# Side-chain replacements in a minibinder against an acyl-CoA thioesterase

The target is an acyl-CoA thioesterase from Pseudonocardiaceae.

Target sequence: MTQMQDPARVRIRRRVEWAQTDAAGHHHWTAVLHWAEQAETVLHERLGIADVTFGREPRVNATVDFTERLYFREAVDVDFAVEHVGTTSARYAFTVTRDGVTAARGTLSTVLVDPGTGRPSPWPEELRTALTAGGEQEPG

Starting binder sequence: SLEGMTPKEKKRYLRIQAQFDKKYAEFNRKSAENKVFAQMIDESDAATTPEDNKVLKRLLENQARMEELWQEMKELVAMM

Computed backbone of the complex, before any changes:
Amino acid sequence: MTQMQDPARVRIRRRVEWAQTDAAGHHHWTAVLHWAEQAETVLHERLGIADVTFGREPRVNATVDFTERLYFREAVDVDFAVEHVGTTSARYAFTVTRDGVTAARGTLSTVLVDPGTGRPSPWPEELRTALTAGGEQEPG
Amino acid sequence: SLEGMTPKEKKRYLRIQAQFDKKYAEFNRKSAENKVFAQMIDESDAATTPEDNKVLKRLLENQARMEELWQEMKELVAMM
Repeated sequence: MTQMQDPARVRIRRRVEWAQTDAAGHHHWTAVLHWAEQAETVLHERLGIADVTFGREPRVNATVDFTERLYFREAVDVDFAVEHVGTTSARYAFTVTRDGVTAARGTLSTVLVDPGTGRPSPWPEELRTALTAGGEQEPG
Repeated sequence: SLEGMTPKEKKRYLRIQAQFDKKYAEFNRKSAENKVFAQMIDESDAATTPEDNKVLKRLLENQARMEELWQEMKELVAMM
């Protein structure tokens, strides 16, 4: 198949591991961002591109918006999908759900760099195809 | 909730929270700048222009600072 139209995506399942349930929200933000980073890693491993992207794709932008509280030991699903692939960048959208209810959502953006020069590097066509046409990947 | 804390414990918690909030605000400012910088780099037909080099430098400086803030914020959360 040579037509892109099936952006790469993955679901991972995680559990709220901290015991504190304070309303401050700080534990939730750090946990959600960490889960998004894990989902990105799983996605790249599933696509077979981690050998190229590991150490070459600094995360340059991240957003997280909360809509529901998460409590200790609750299981969540993190859906993580390619949203846009630029010349040298990638943007991913993610949603955290608990029993079908959205608890958080956000985005994560990266830039691919040449490790020798530190300069932005265009996505090689094979990797671009993996991101734009990889479709649904095995859960993690 | 703060209601179960002594006045001394509450003061400590609020001090840590204030430190976290300051770093979080800086993180978000750097992140927002980088969203724009990444778009500028992607829209350039000449990714190696002097202007692109300046934008890339700013983007990578912001990314490094964001990583520092991220580690510091994780440490603050662990103290709560």

All structures and binding effects here, however plausible, are computed predictions rather than measurements.

## Round 1: F20V

Problem: Phe20, in the binder's first helix, rests against target His26, Trp29 and Thr30. What does the smaller valine do?

Solution: Affinity is expected to stay about the same, so the starting design remains the parent sequence. Val20 only grazes target His27, and several contacts with target His26 disappear. Binder Phe27 and Lys35 gain contacts with target Leu33 and Asn61, respectively, which may compensate.

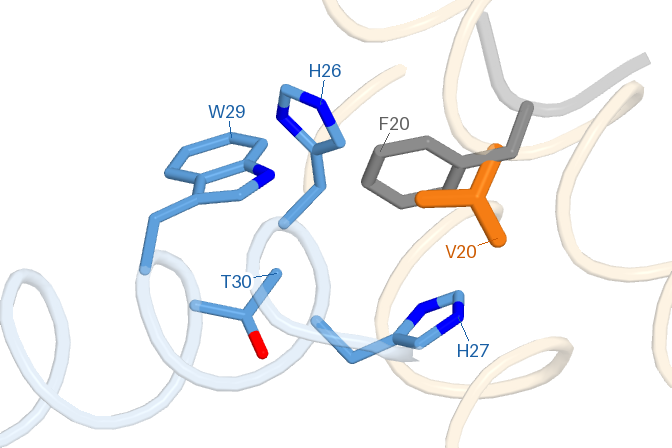
F20V near target His26, His27, Trp29 and Thr30, with the old side chain gray, the new one orange and target residues blue. Only one of the repeated predictions is pictured each time, with dashes for its possible hydrogen bonds; only those that persist from model to model count as bonds in the text.

## Round 2: F27M

Problem: Further along that helix, Phe27 lies against target Trp29. Can methionine take its place?

Solution: F27M is expected to reduce affinity sharply and is dropped. No reliable bound arrangement emerges. A flexible chain may be a poor substitute for a flat ring beside the tryptophan.

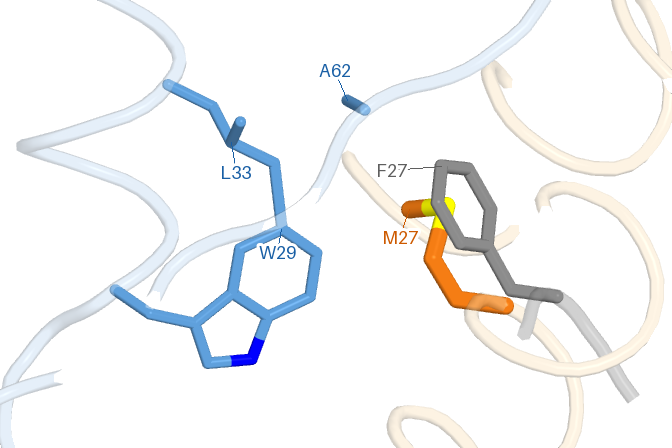
F27M with target Trp29, Leu33 and Ala62.

## Round 3: L59F

Problem: Leu59, in the binder's second helix, touches target Val60. How does phenylalanine compare?

Solution: A large loss of affinity is expected, so leucine stays. The variant cannot be placed on the target with confidence; perhaps the rigid ring does not fit the space that leucine fills.

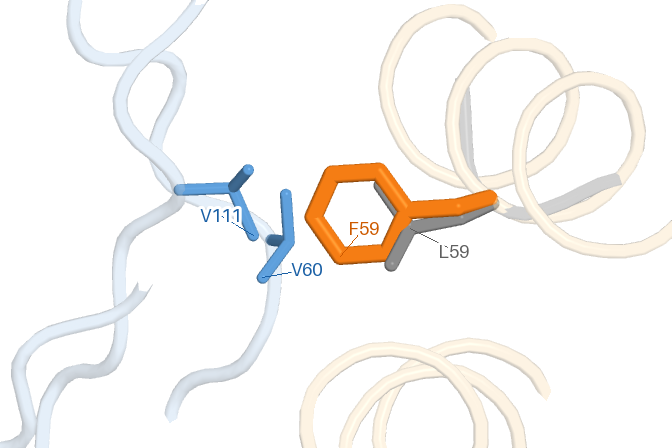
L59F overlaid on the parent sequence's pose, with target Val60 and Val111.

## Round 4: W70F

Problem: Trp70, in the binder's second helix, meets target Trp29, Thr30 and Leu33. What follows from a smaller aromatic ring?

Solution: This replacement is expected to enhance affinity and enters the parent sequence. Phe70 keeps those partners and adds target His34, suggesting that the compact ring settles more easily against this target helix.

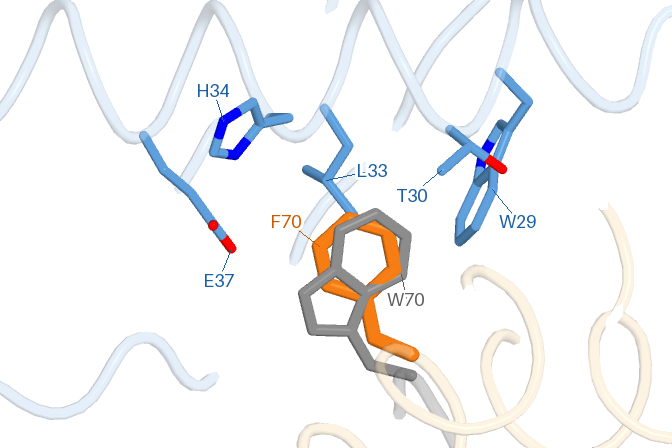
W70F with target Trp29, Thr30, Leu33, His34 and Glu37.

## Round 5: Q63W

Problem: Binder Gln63, in the second helix, contacts target Pro58 and Val60. How does tryptophan fare?

Solution: Reduced affinity is expected, and Q63W is set aside. Trp63 spreads along target Arg59 through Ala62 and hydrogen-bonds to the Arg59 backbone. However, binder Asn34 and Met66 lose their packing against target Val60, so the ring may win its contacts at its neighbours' expense.

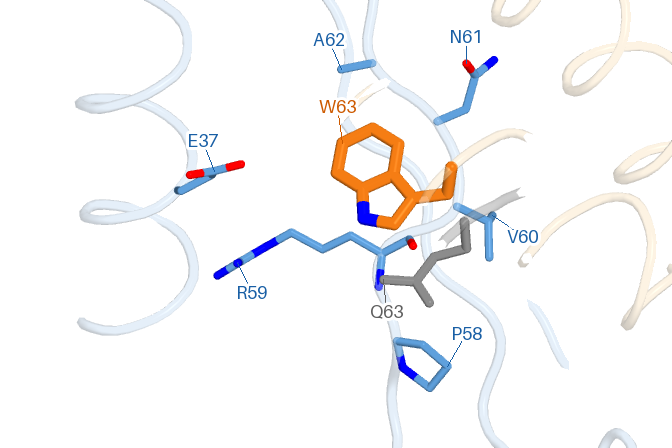
Q63W with target Glu37 and Pro58 through Ala62.

## Round 6: V77H

Problem: Val77, late in the binder's second helix, sits against target His27. What happens with histidine?

Solution: V77H is expected to reduce affinity, so valine remains. His77 contacts target Gln20, Thr21 and Asp22 instead, while binder Tyr13 reaches target Ala24. A small nonpolar group probably fits beside target His27 better than a polar ring does.

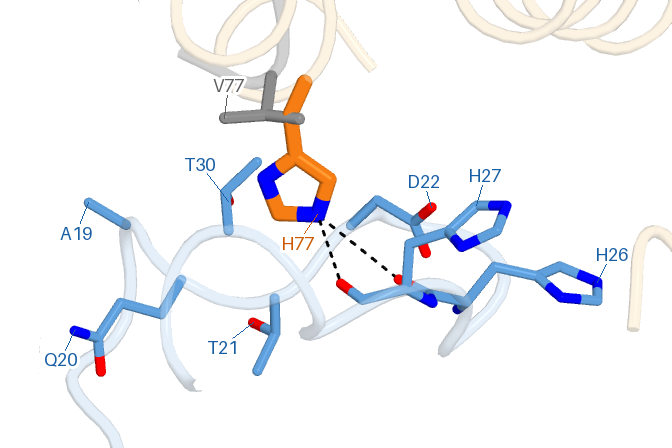
V77H with target Gln20, Thr21, Asp22, His26 and His27.

## Round 7: I41R

Problem: Ile41, in the binder's first helix, leans on target Pro120. What is the effect of arginine?

Solution: Predicted affinity falls steeply, and the parent sequence stands. Arg41 scarcely reaches the proline, and neighbouring Asp42 loses hydrogen bonds to target Thr88 and the Ser89 backbone. Isoleucine's nonpolar packing may help hold that polar network in position.

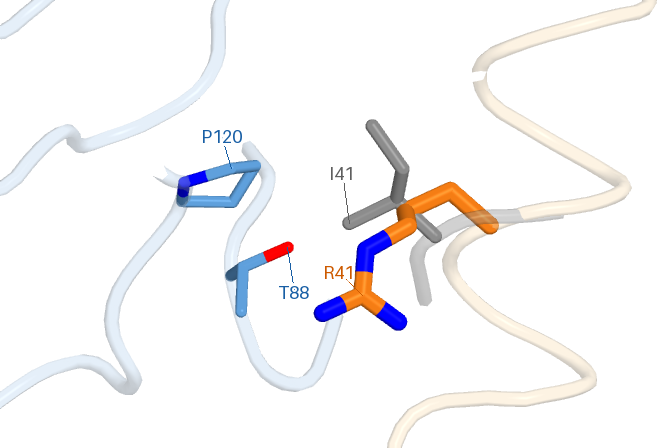
I41R with target Thr88 and Pro120.

## Round 8: D45G

Problem: Asp45, in the loop between the binder's helices, has no lasting target contact. Does glycine make a difference?

Solution: It is expected to enhance affinity, and D45G is carried forward. Gly45 only brushes target Thr87, but binder Ala46 now meets target Pro122. Glycine's backbone freedom may let the loop settle closer.

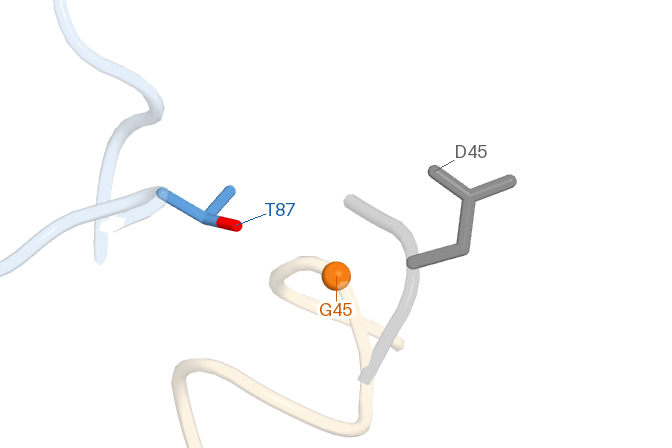
D45G with target Thr87.

## Round 9: Y13F/A46S

Problem: Binder Tyr13, in the first helix, touches target Ala23 and hydrogen-bonds to the backbone there and at Ala24. Binder loop residue Ala46 contacts target Pro120 and Pro122. What if the first loses a hydroxyl and the second gains one?

Solution: Little change in affinity is expected, and neither replacement is kept. Phe13 still touches target Ala23 without the hydrogen bonds, and Ser46 retains only target Pro122. The lost contacts seem dispensable, though opposing effects could cancel.

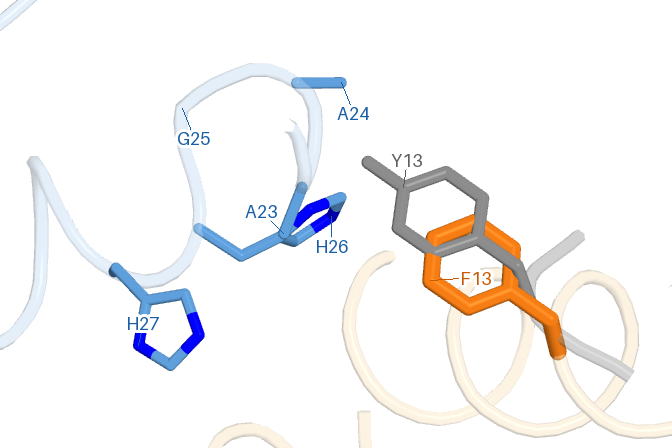
Y13F with target Ala23 through His27.

## Round 10: A46L

Problem: Binder Ala46 lies against target Pro120 and Pro122. What does a larger nonpolar side chain bring to the loop?

Solution: Leucine leaves predicted affinity essentially level and is not adopted. It touches the same prolines, while binder Met5 gains target Ala23 and binder Tyr13 gains packing and a hydrogen bond with target Asp22. These contacts do not explain the lack of benefit.

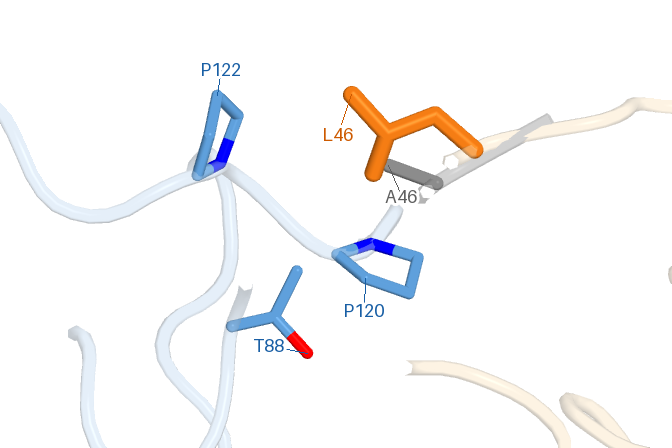
A46L with target Thr88, Pro120 and Pro122.

## Round 11: Q17S/Q63A

Problem: Gln17, in the binder's first helix, skims target His26, while Gln63, in its second, contacts target Pro58 and Val60. What comes of shortening both?

Solution: Together they are expected to enhance affinity, and both join the parent sequence. Ser17 still skims target His26, and Ala63 keeps target Val60. Binder Phe20 trades target Thr30 for Trp29, while binder Phe27 and Leu59 gain target Leu33 and Val111, respectively. Less bulk at 63 may let the helices seat better, consistent with Q63W, but neither replacement can be credited alone.

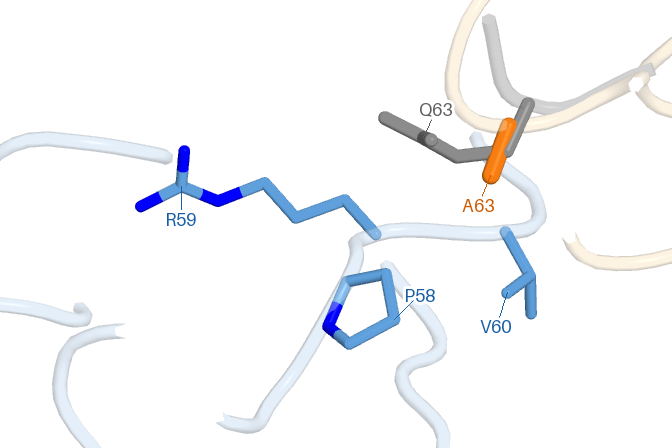
Q63A with target Pro58, Arg59 and Val60.

## Round 12: N34R

Problem: Asn34, in the binder's first helix, touches target Val60 and hydrogen-bonds to its backbone. Can arginine serve here?

Solution: N34R is expected to reduce affinity greatly and is discarded. Its bound structure is uncertain. Arginine is probably too long to reproduce the short amide's bond to the target strand.

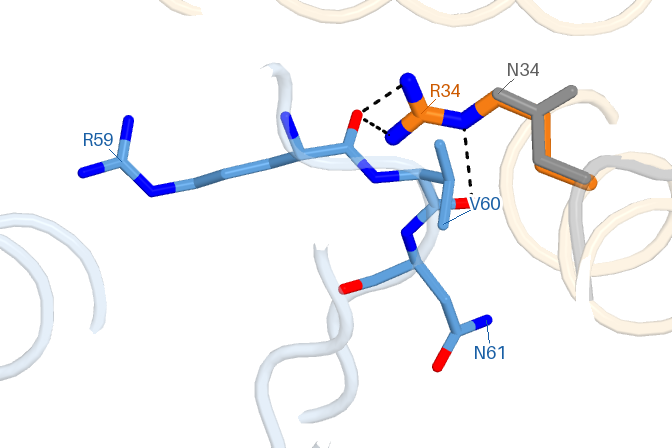
N34R with target Arg59, Val60 and Asn61.

## Round 13: D21Y

Problem: Asp21, in the binder's first helix, hydrogen-bonds to target His26. How does tyrosine compare?

Solution: Lower affinity is expected, so aspartate stays. Tyr21 both hydrogen-bonds to the histidine and rests against it, and binder Tyr13 and Val77 gain contacts. Binder Phe20, however, slips from target Trp29 to Thr30. That shift or the lost negative charge might be responsible.

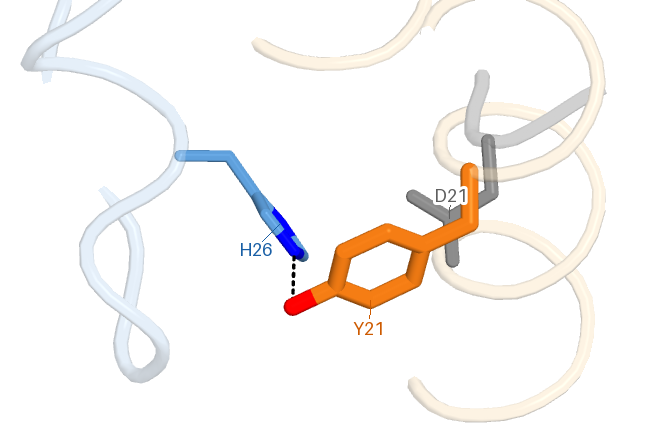
D21Y with target His26.

## Round 14: F20H/M80I

Problem: Binder Phe20 contacts target His26 and Trp29, and the binder's terminal Met80 also touches that histidine. What do a polar ring and a branched chain do in their places?

Solution: The pair is expected to reduce affinity and is left behind. His20 hydrogen-bonds to target Trp29, and Ile80 moves to target Asp22, which binder Tyr13 also engages. Binder Ala46, Phe70 and Val77 lose target Pro122, Glu37 and His26, respectively. Thinner packing around target His26 may contribute, although F20V tolerates a similar loss, and the two replacements' effects cannot be separated.

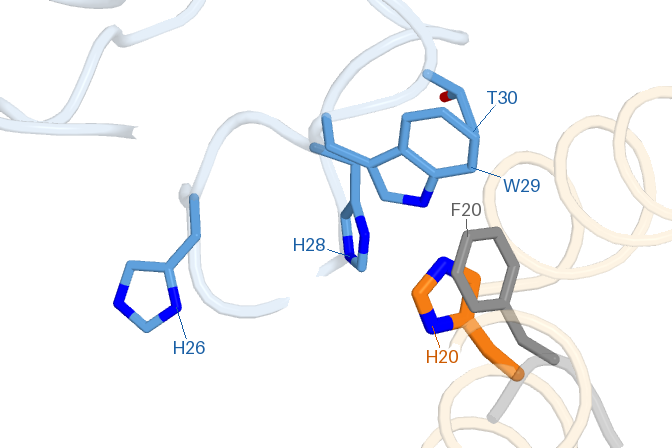
F20H with target His26, His28, Trp29 and Thr30.

## Round 15: N53L

Problem: Asn53, early in the binder's second helix, hydrogen-bonds to target Arg119. What if it becomes leucine?

Solution: No appreciable shift in affinity is predicted, and asparagine remains. Leu53 rests against the same arginine, so nonpolar contact may roughly offset the lost bond.

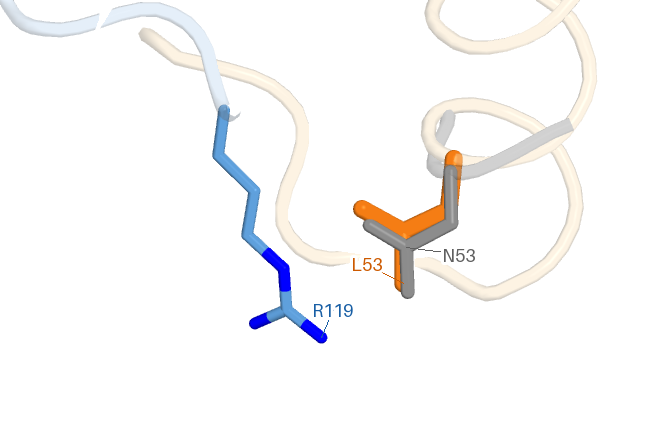
N53L with target Arg119.

## Round 16: L56A

Problem: One turn along, binder Leu56 contacts target Arg119 and Pro120. What does trimming it to alanine do?

Solution: Enhanced affinity is expected, and L56A becomes part of the parent sequence. Ala56 keeps only the proline contact. No new contact explains the gain, though a methyl group may crowd this target loop less.

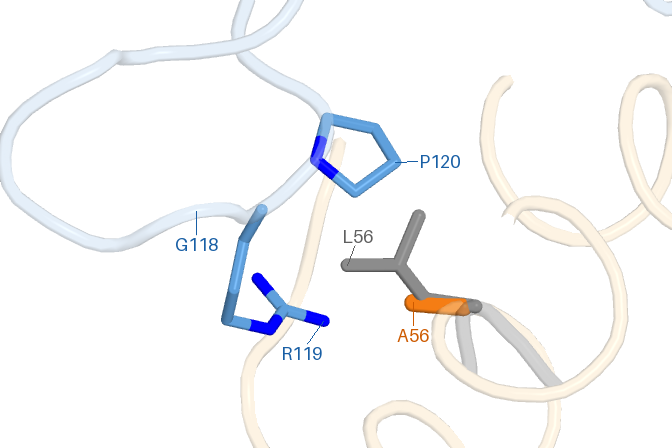
L56A with target Gly118, Arg119 and Pro120.

## Round 17: D52T

Problem: Asp52, in the binder's second helix, makes glancing contact with target Arg119. Does switching to uncharged threonine matter?

Solution: Affinity is expected to hold roughly steady, and the parent sequence is unchanged. Thr52 has no persistent target contact, and binder Asp42 loses its bond to the target Thr87 backbone. The charge at 52 seems to contribute little.

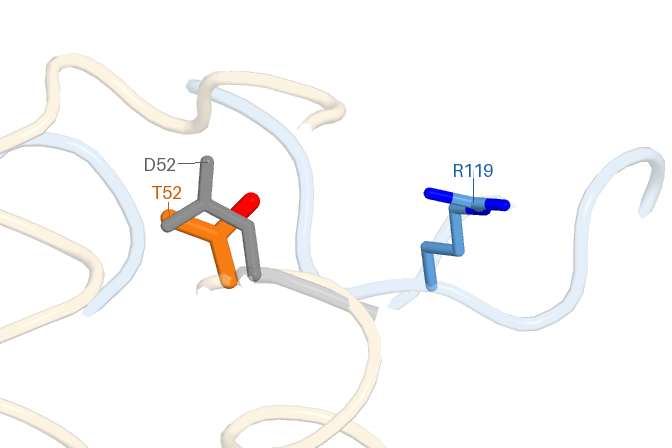
D52T with target Arg119.

## Round 18: L59R

Problem: Binder Leu59 now contacts both Val60 and Val111 on the target's strands. How does arginine fare?

Solution: It is expected to reduce affinity severely and is not kept. Arg59 holds target Val60 but loses Val111. Although binder Leu60 and Met66 gain contacts, binder Ile41 loses target Pro120, and binder Asp42 loses contacts with target Gly86 and Thr87. Together with L59F, this suggests a site that needs both leucine's shape and its nonpolar character.

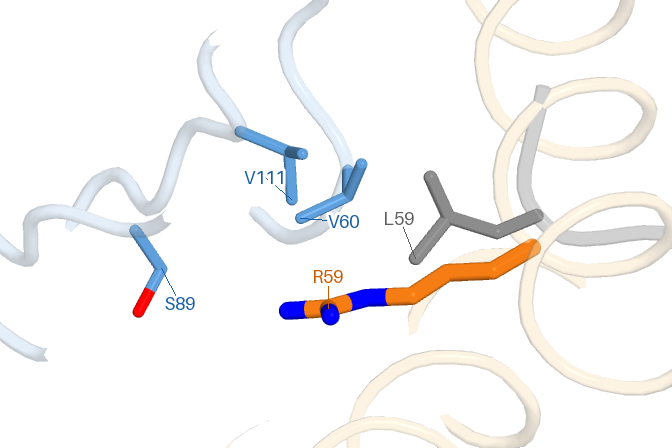
L59R with target Val60, Ser89 and Val111.

## Round 19: K35E

Problem: Lys35, in the binder's first helix, lightly touches target Asn61. What does reversing its charge do?

Solution: Predicted affinity hardly moves, so lysine stays. Glu35 makes the same marginal contact, probably too peripheral for either charge to matter.

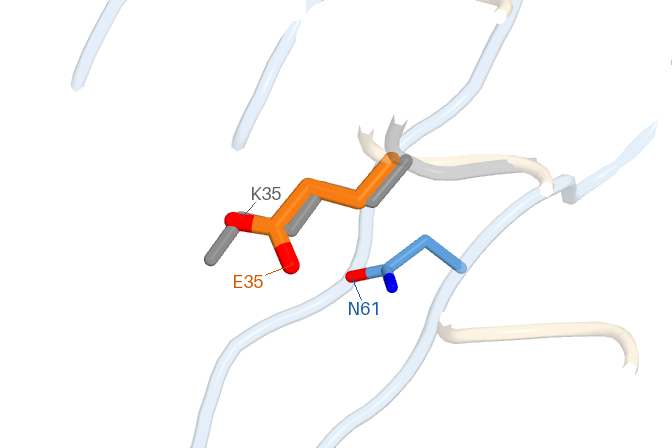
K35E with target Asn61.

## Q17S/D45G/L56A/Q63A/W70F

The best design overall comes from round 16 and carries these five replacements, which together are expected to enhance affinity greatly over the start.

Final binder sequence: SLEGMTPKEKKRYLRISAQFDKKYAEFNRKSAENKVFAQMIDESGAATTPEDNKVAKRLLENAARMEELFQEMKELVAMM

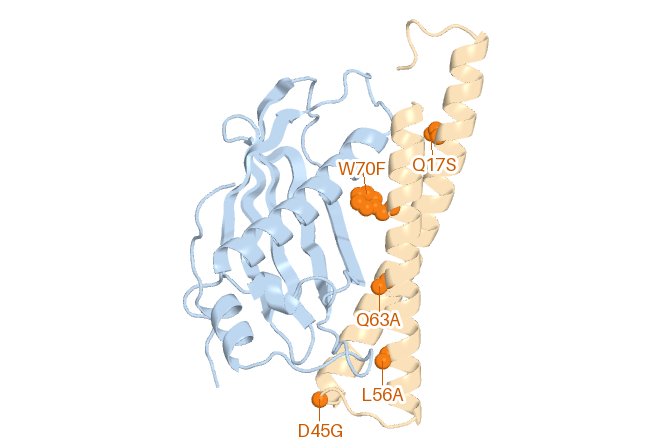
The whole final complex, with the target pale blue, the binder pale orange and side chains that differ from the start as orange spheres.

## What this target wants from a binder

Around target Trp29, the predictions favor aromatic packing, particularly phenylalanine at binder positions 27 and 70, accompanied by binder Phe20, Tyr24 and Met73. Beside target His26 and His27, they favor binder Asp21 and compact Val77.

Short polar side chains supply the main modelled hydrogen bonds: binder Ser31 and Asn34 to the target strand from Val60 to Ala62, and binder Asp42 to target Thr87 through Ser89. Branched nonpolar residues suit binder position 41, against target Pro120, and position 59, against target Val60 and Val111.

Small residues are favored at binder positions 45 and 56, and at 17 and 63 as a pair, while 35, 46, 52 and 53 tolerate the replacements tried. The predictions argue against arginine at 34, 41 or 59, methionine at 27, and introducing rings at 21, 59, 63 or 77, even where the ring makes additional contacts.